The target is the bacterial putative septation protein SpoVG.

Target sequence: MEVTDVRVRKILTEGKMKAIVSVTLDNSFVIHDVKVVEGQNGLFVAMPSRKTPDGEYRDIAHPITASARELIQTAVLQAYAEAT

Starting nanobody, numbered sequentially along the chain: ELQLVESGGGLVQAGGSLTVSCAASGFTLSDYYTGWSRQAPGKERELVAYILFDDYTRYEDTVKGRFTISRDNAKNTLYLQMNSLKPEDTAMYYCARLDEWDLDPLYWGQGTQVTVSG

Co-folded model of the target and the binder:
């Protein structure tokens, strides 16, 4: 699996959310609404999520291995750094 | 009923090691983002380490290489192995379930005290 495109859709200037990003995998699958979020430990790449009836956000698309998460996170953070 | 119970804290000499544990009930740890926070006297609570349900881990810079977060899914228990402990690691350590949007703690336990002397 490889990240074949990253597009920074929106850069935000206020709050914890810094960017909204789309990630394309293997030229074949796109994930929208990936976010760059500033957390306590620096930037975190948040997966697309949905607010559940009890008010919690839960991922609707996510990696199932740490290496896949690292691949996506590295690509997204590099694209974010280049766009800012 | 959601519960997080930390244990294993204590007094340890600088350079020593300690493992703290967190028993979870009311939810399955591996289905959520979880981590360890700590609060030293006079300081704000800080997220020290987290582990996601894909086993991705991240550490606060001052503990990286010394601390290891892990999860035993069969026991529904979260661990923090702390090596090369320093006096500045002295804090109340809290196990937490984290918001998947921004990693803010949503639920935490009573904490377990870790005191590093020397």
């Amino acid at each position: 699996m490889e990240v074949t495109d990253v597009r920074v859709r929106k850069i935000l200037t206020e709050g914890k959310m810094k960017a909204i990003v789309s990630v394309t995998l293997d030229n074949s699958f796109v994930i929208h609404d990936v976010k760059v979020v500033e957390g306590q430990n620096g930037l975190f790449v948040a997966m697309p999520s949905r607010k559940t009836p009890d008010g919690e956000y839960r991922d609707i698309a996510h990696p199932i291995t740490a290496s896949a998460r690292e691949l996506i996170q590295t690509a997204v953070l590099q694209a974010y750094a280049e766009a800012t | 009923e959601l519960q997080l119970v930390e244990s294993g804290g204590g007094l340890v000499q600088a350079g020593g090691s300690l493992t703290v544990s967190c028993a979870a009930s009311g939810f399955t740890l591996s289905d959520y983002y979880t981590g360890w926070s700590r609060q030293a006297p006079g300081k704000e609570r800080e997220l020290v380490a987290y582990i996601l349900f894909d086993d991705y881990t991240r550490y606060e810079d001052t503990v990286k290489g010394r601390f290891t977060i892990s999860r035993d899914n069969a026991k529904n228990t979260l661990y923090l192995q702390m090596n090369s402990l320093k006096p500045e690691d002295t804090a109340m350590y809290y196990c937490a379930r984290l918001d998947e949007w921004d990693l803010d703690p949503l639920y935490w336990g009573q904490g377990t005290q870790v005191t590093v002397s020397g």

Every binding outcome here comes from a predicted structure, so structures and outcomes alike are computed, not measured.

## Candidate 1

Does Y56->V, in the binder's CDR2, raise, lower or preserve predicted binding?

Result: It lowers it, so the starting design remains the current lead. Y56 rests against target A66, R69 and E70 and hydrogen-bonds to Q73. The valine variant cannot be placed reliably, perhaps because valine lacks the hydroxyl and the reach to span this helix.

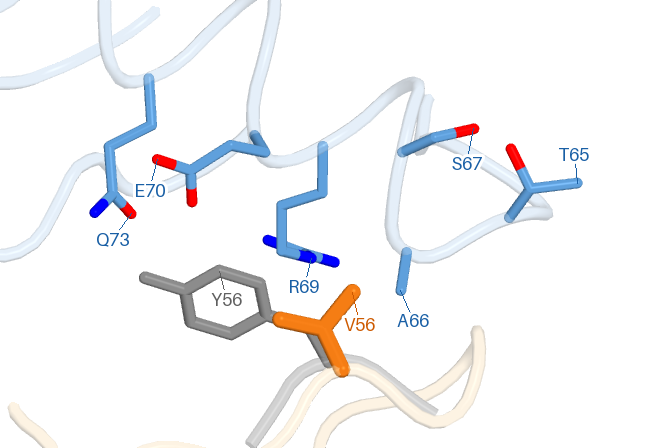
Y56->V overlaid on the lead's pose near target A66, R69, E70 and Q73, with the old side chain gray, the new one orange and target residues blue. Only one of the repeated predictions is pictured each time, with dashes for its possible hydrogen bonds; the text goes by what most predictions agree on, which may be fewer bonds.

## Candidate 2

Can you tell whether Y32->L, in CDR1, loses or gains predicted affinity relative to the current lead?

Result: It loses predicted affinity. Y32 lies against target R58, while leucine leaves the binding mode uncertain. A flat ring probably suits arginine's planar end better than a branched chain does.

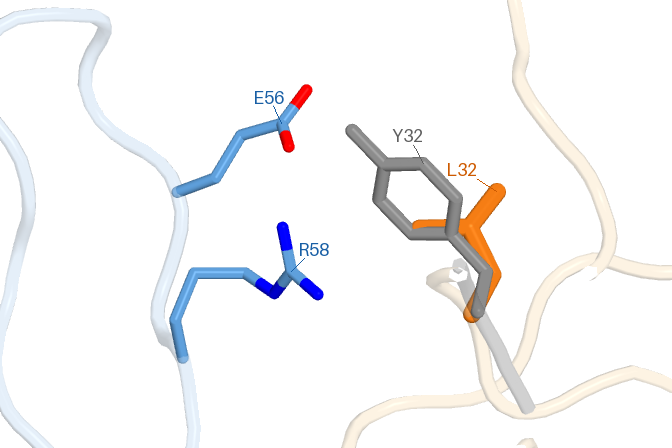
Y32->L beside target E56 and R58.

## Candidate 3

Statement: R97->H, in CDR3, would impair predicted recognition of the target. True?

Result: True, modelled recognition is impaired. R97 forms a salt bridge with target E56, and no dependable complex emerges with histidine. Being shorter and mostly neutral, it is unlikely to sustain that pairing.

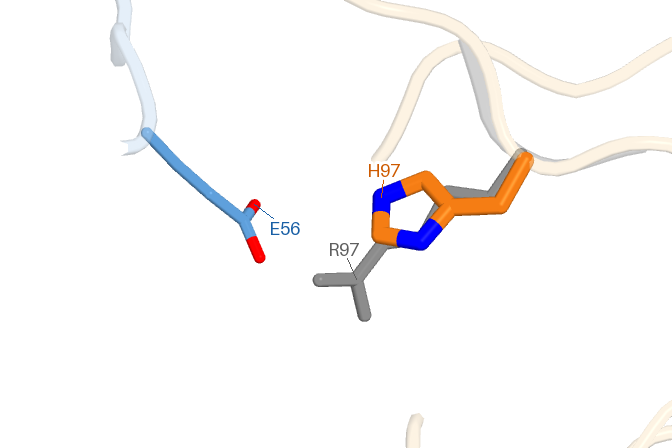
R97->H overlaid on the lead's pose near target E56.

## Candidate 4

Is L103->V, in CDR3, expected to raise, lower or preserve binding?

Result: It lowers predicted binding. L103 makes hydrophobic contact with target F44. The variant's placement is uncertain, but valine, though also nonpolar, may be too short to reach the ring.

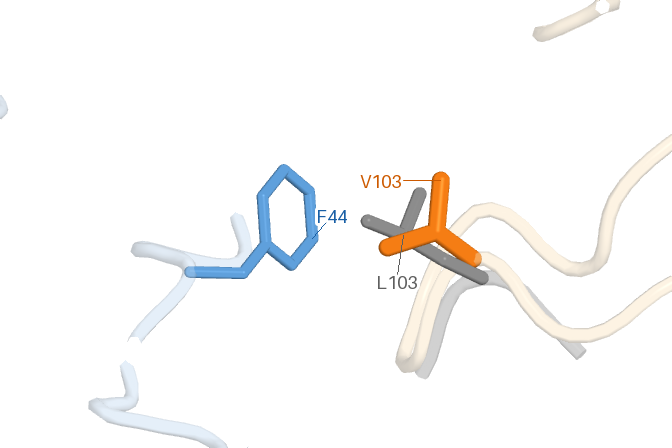
L103->V overlaid on the lead's pose near target F44.

## Candidate 5

Does the CDR1 swap Y32->V lose or gain predicted affinity?

Result: It loses predicted affinity. Like leucine, valine yields no trustworthy arrangement, which supports the inference that target R58 favors a broad aromatic neighbor.

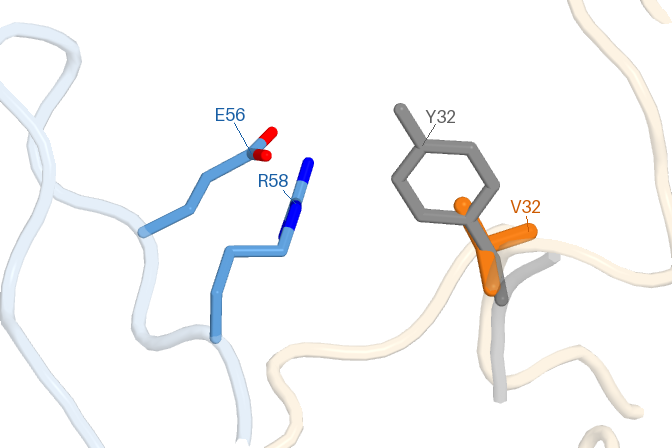
Y32->V beside target E56 and R58.

## Candidate 6

Statement: L103->T, in CDR3, would impair modelled recognition. True?

Result: True, predicted recognition suffers. The variant has no well-defined position on the target. Threonine is shorter and more polar than leucine, probably making it a poor partner for target F44.

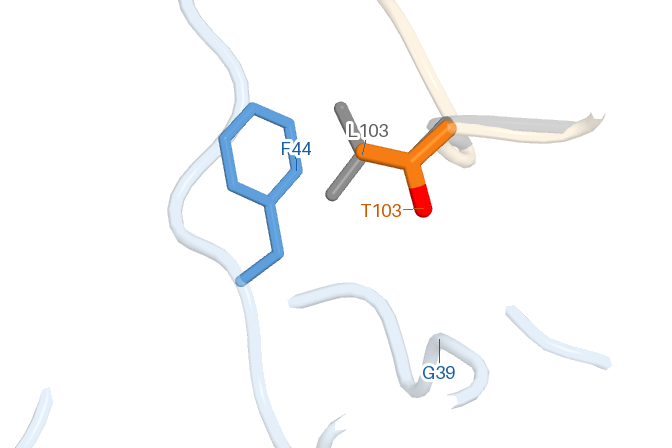
L103->T overlaid on the lead's pose near target G39 and F44.

## Candidate 7

Does L52->W, in CDR2, raise, lower or preserve computed binding?

Result: It lowers it. L52 sits against target R69, and the tryptophan variant fails to dock convincingly. Its bulky indole may crowd a space that fits leucine.

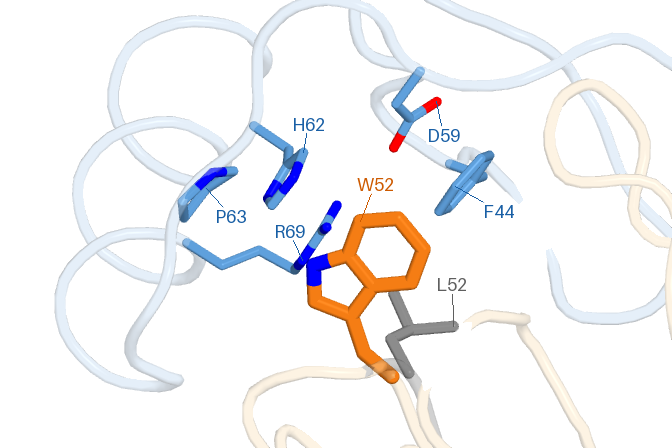
L52->W overlaid on the lead's pose near target F44, D59, H62 and R69.

## Candidate 8

Is the CDR2 swap D54->W predicted to lose or gain affinity?

Result: A loss is predicted. Binder D54 touches target I64, T65 and R69, forms a salt bridge with R69 and shares a backbone hydrogen bond with A66. Tryptophan gives no reliable complex, plausibly because it removes the charge and adds bulk where the backbones meet.

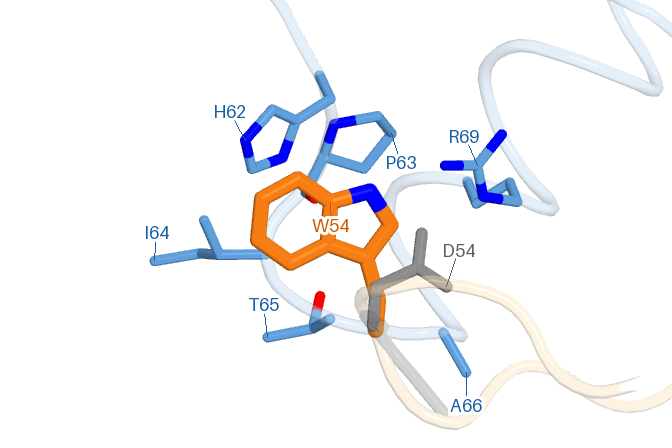
D54->W overlaid on the lead's pose near target I64, T65, A66 and R69.

## Candidate 9

Statement: D104->W, in CDR3, would impair predicted recognition. True?

Result: True, it is impaired in the model. D104 makes a salt bridge with target K16, which neutral tryptophan cannot supply. That loss is a likely cause, although the variant's own contacts are uncertain.

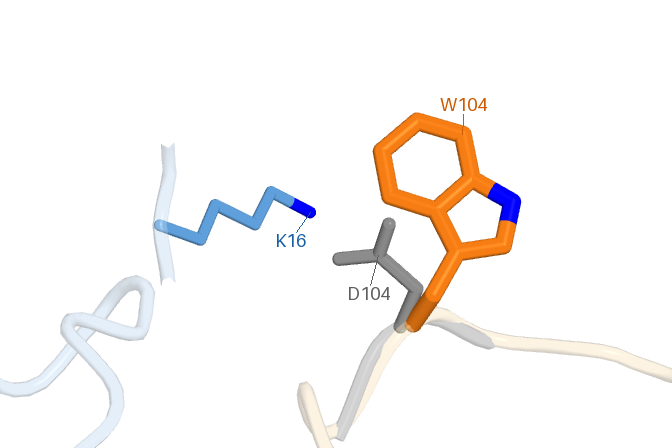
D104->W overlaid on the lead's pose near target K16.

## Candidate 10

Does Y33->F, in CDR1, raise, lower or preserve predicted binding?

Result: It lowers it. Y33 leans on target F44 and hydrogen-bonds to D59 and R69. Phenylalanine lacks only the hydroxyl, yet the variant cannot be placed with confidence, suggesting that those hydrogen bonds matter.

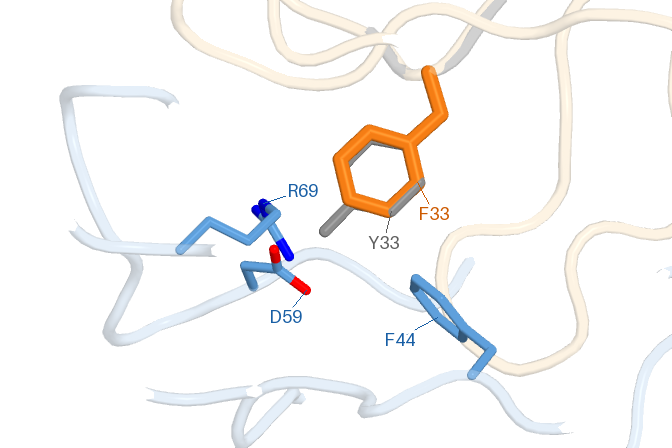
Y33->F overlaid on the lead's pose near target F44, D59 and R69.

## Candidate 11

Can you tell whether D31->G, in CDR1, loses or gains predicted affinity?

Result: It gains predicted affinity and becomes the current lead. Both residues hydrogen-bond to target R58 through their backbone, so the contacts do not explain the gain. Glycine may let the loop adopt a more relaxed shape.

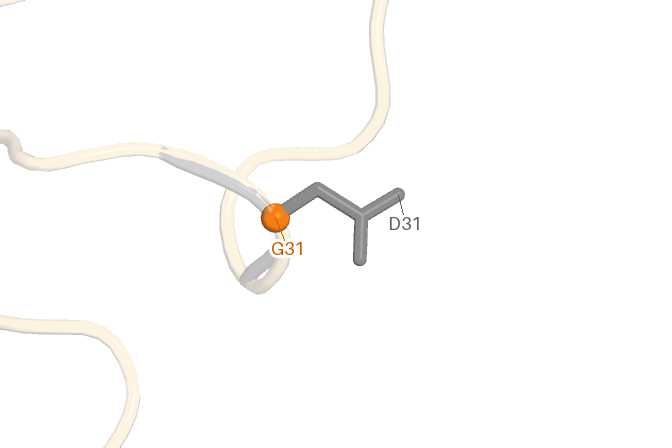
D31->G, with no target residue close enough to be drawn.

## Candidate 12

Statement: with G31 in place, the CDR3 swap L103->T would impair predicted recognition. True?

Result: True, modelled recognition is severely impaired. Replacing the leucine that meets target F44 again leaves the docking uncertain. G31 apparently cannot compensate for a shorter, more polar residue here.

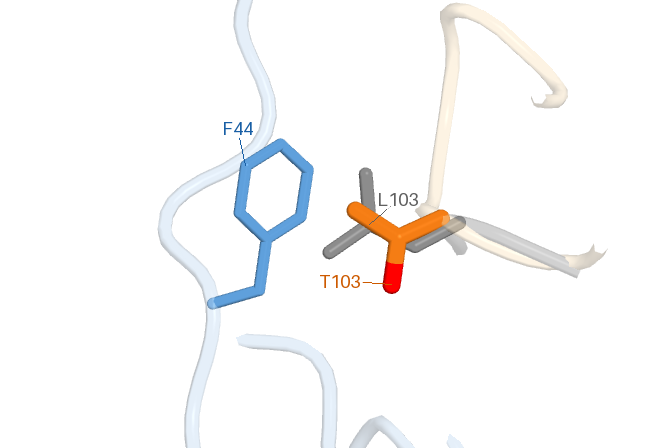
L103->T overlaid on the lead's pose near target F44.

## Candidate 13

Is Y56->N, in CDR2, expected to raise, lower or preserve binding?

Result: It lowers predicted binding sharply. No credible binding mode appears. Asparagine can form hydrogen bonds, but is probably too small to cover target A66, R69 and E70 and reach Q73 as tyrosine does.

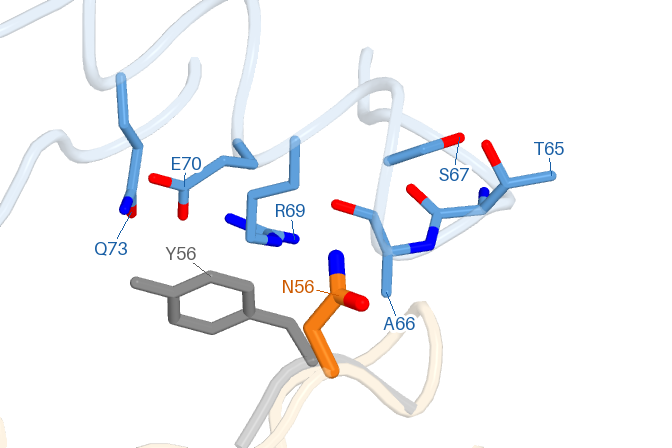
Y56->N overlaid on the lead's pose near target A66, R69, E70 and Q73.

## Candidate 14

Does the CDR2 swap F53->Y lose or gain predicted affinity?

Result: It gains predicted affinity, and Y53 joins G31 in the current lead. The ring still lies against target D59 and H62, while a new hydrogen bond to D59 is the likely benefit of the added hydroxyl. Elsewhere, binder R58 now touches target N41, and binder E100 touches target D59.

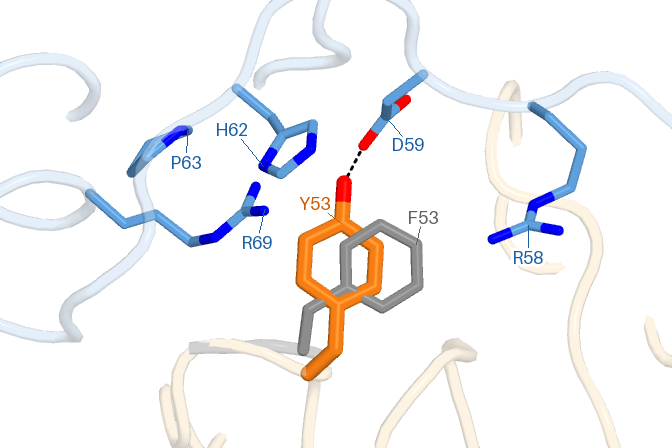
F53->Y beside target R58, D59, H62, P63 and R69.

## Candidate 15

Statement: L52->N, in CDR2, would impair modelled recognition. True?

Result: True, and the predicted loss is large. Leucine rests on target R69, whereas the similarly sized but polar asparagine gives no dependable fit. Together with L52->W, this suggests a need for a medium-sized nonpolar side chain.

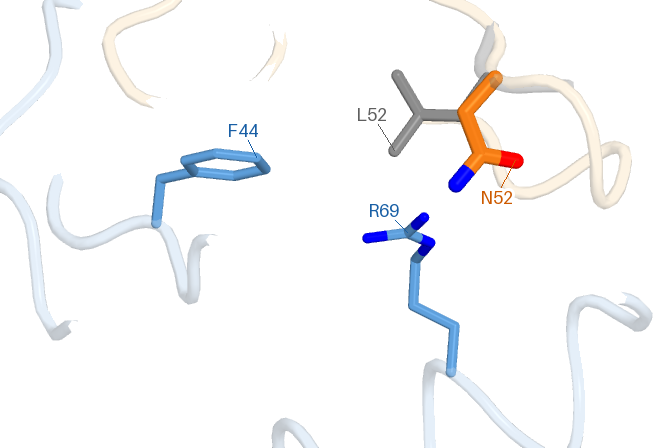
L52->N overlaid on the lead's pose near target F44 and R69.

## Candidate 16

Does Y107->R, in CDR3, raise, lower or preserve computed binding?

Result: It roughly preserves it, and the current lead keeps Y107. Tyrosine's hydrogen bond and packing with target E56 give way to a salt bridge, while binder W101 and D102 lose their packing against target K16. These changes may cancel out.

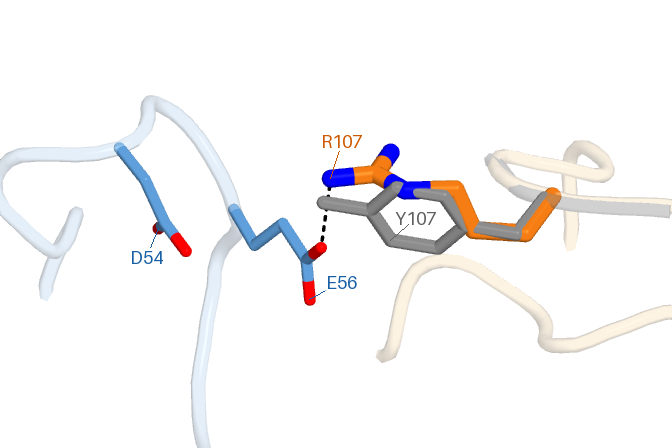
Y107->R beside target D54 and E56.

## Candidate 17

Is the CDR3 swap W101->R predicted to lose or gain affinity?

Result: A large gain is predicted, and R101 enters the current lead. Tryptophan touches target K16, M17, K35 and Y57, but arginine keeps only Y57, so the contacts alone do not account for the gain. A flexible, charged side chain may suit that aromatic ring while easing the loop's fit.

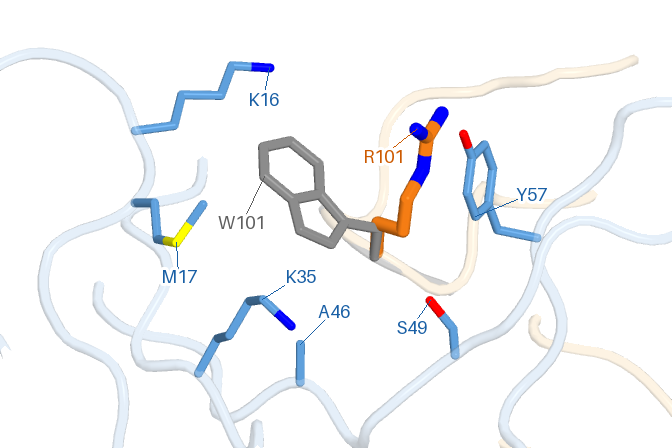
W101->R beside target K16, M17, K35 and Y57.

## Candidate 18

Statement: with G31, Y53 and R101 in place, the CDR2 swap Y56->V would impair predicted recognition. True?

Result: True, modelled recognition is greatly impaired, so Y56 stays. Valine still touches target A66 and R69 but loses the hydrogen bond to Q73. Binder Y33 also loses its contact with target F44 and its hydrogen bond to R69, and binder D54 no longer meets target T65. A new salt bridge between binder R58 and target E70 does not make up the difference. Y56 may therefore help keep neighboring contacts seated.

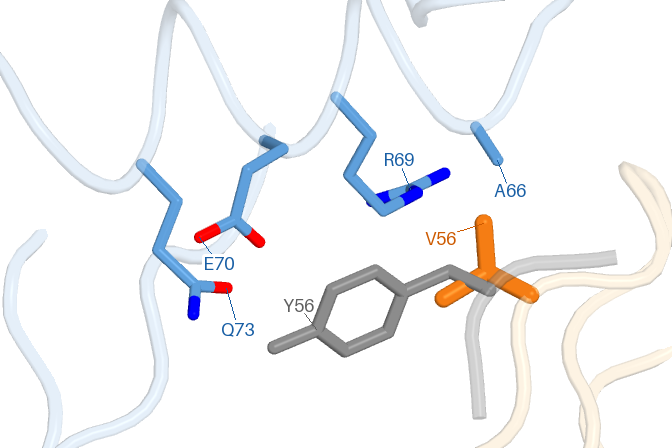
Y56->V beside target A66, R69, E70 and Q73.

## The design and its target

The best design overall carries D31->G + F53->Y + W101->R. It is predicted to bind far better than the start, with a confidently modelled interface.

Final sequence: ELQLVESGGGLVQAGGSLTVSCAASGFTLSGYYTGWSRQAPGKERELVAYILYDDYTRYEDTVKGRFTISRDNAKNTLYLQMNSLKPEDTAMYYCARLDERDLDPLYWGQGTQVTVSG

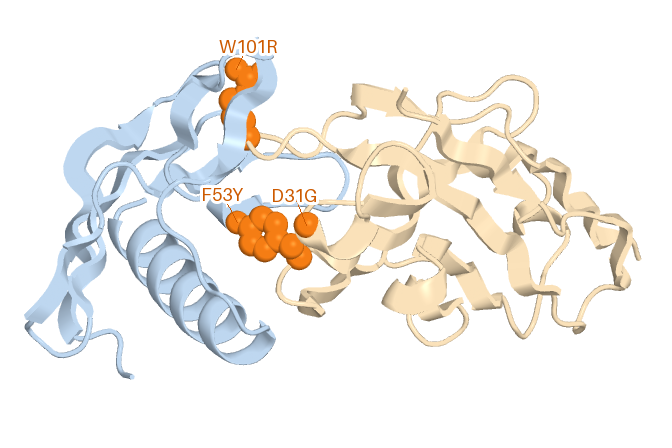
The whole final complex, with the target pale blue, the binder pale orange and the side chains that differ from the start as orange spheres.

The predictions favor binder tyrosines that combine packing with hydrogen bonding: Y32 at target R58, Y33 at target F44, D59 and R69, Y53 at target D59 and H62, and Y56 along the target helix from A66 to Q73. They also favor leucine at binder positions 52 and 103, against target R69 and F44 respectively.

Complementary charges appear to support this core, pairing binder D54 with target R69, binder R97 with target E56, and binder D104 with target K16. Glycine at binder position 31 and arginine at 101 are preferred for less clear reasons, while 107 accepts tyrosine or arginine. Binder L47, R58, E100 and D102 also make contacts, but their preferences are untested.

The predictions argue against replacing the rings at binder positions 32 and 56 with smaller side chains, removing the hydroxyl at 33, shortening 103, making 52 bulky or polar, or giving up the charges at 54, 97 and 104.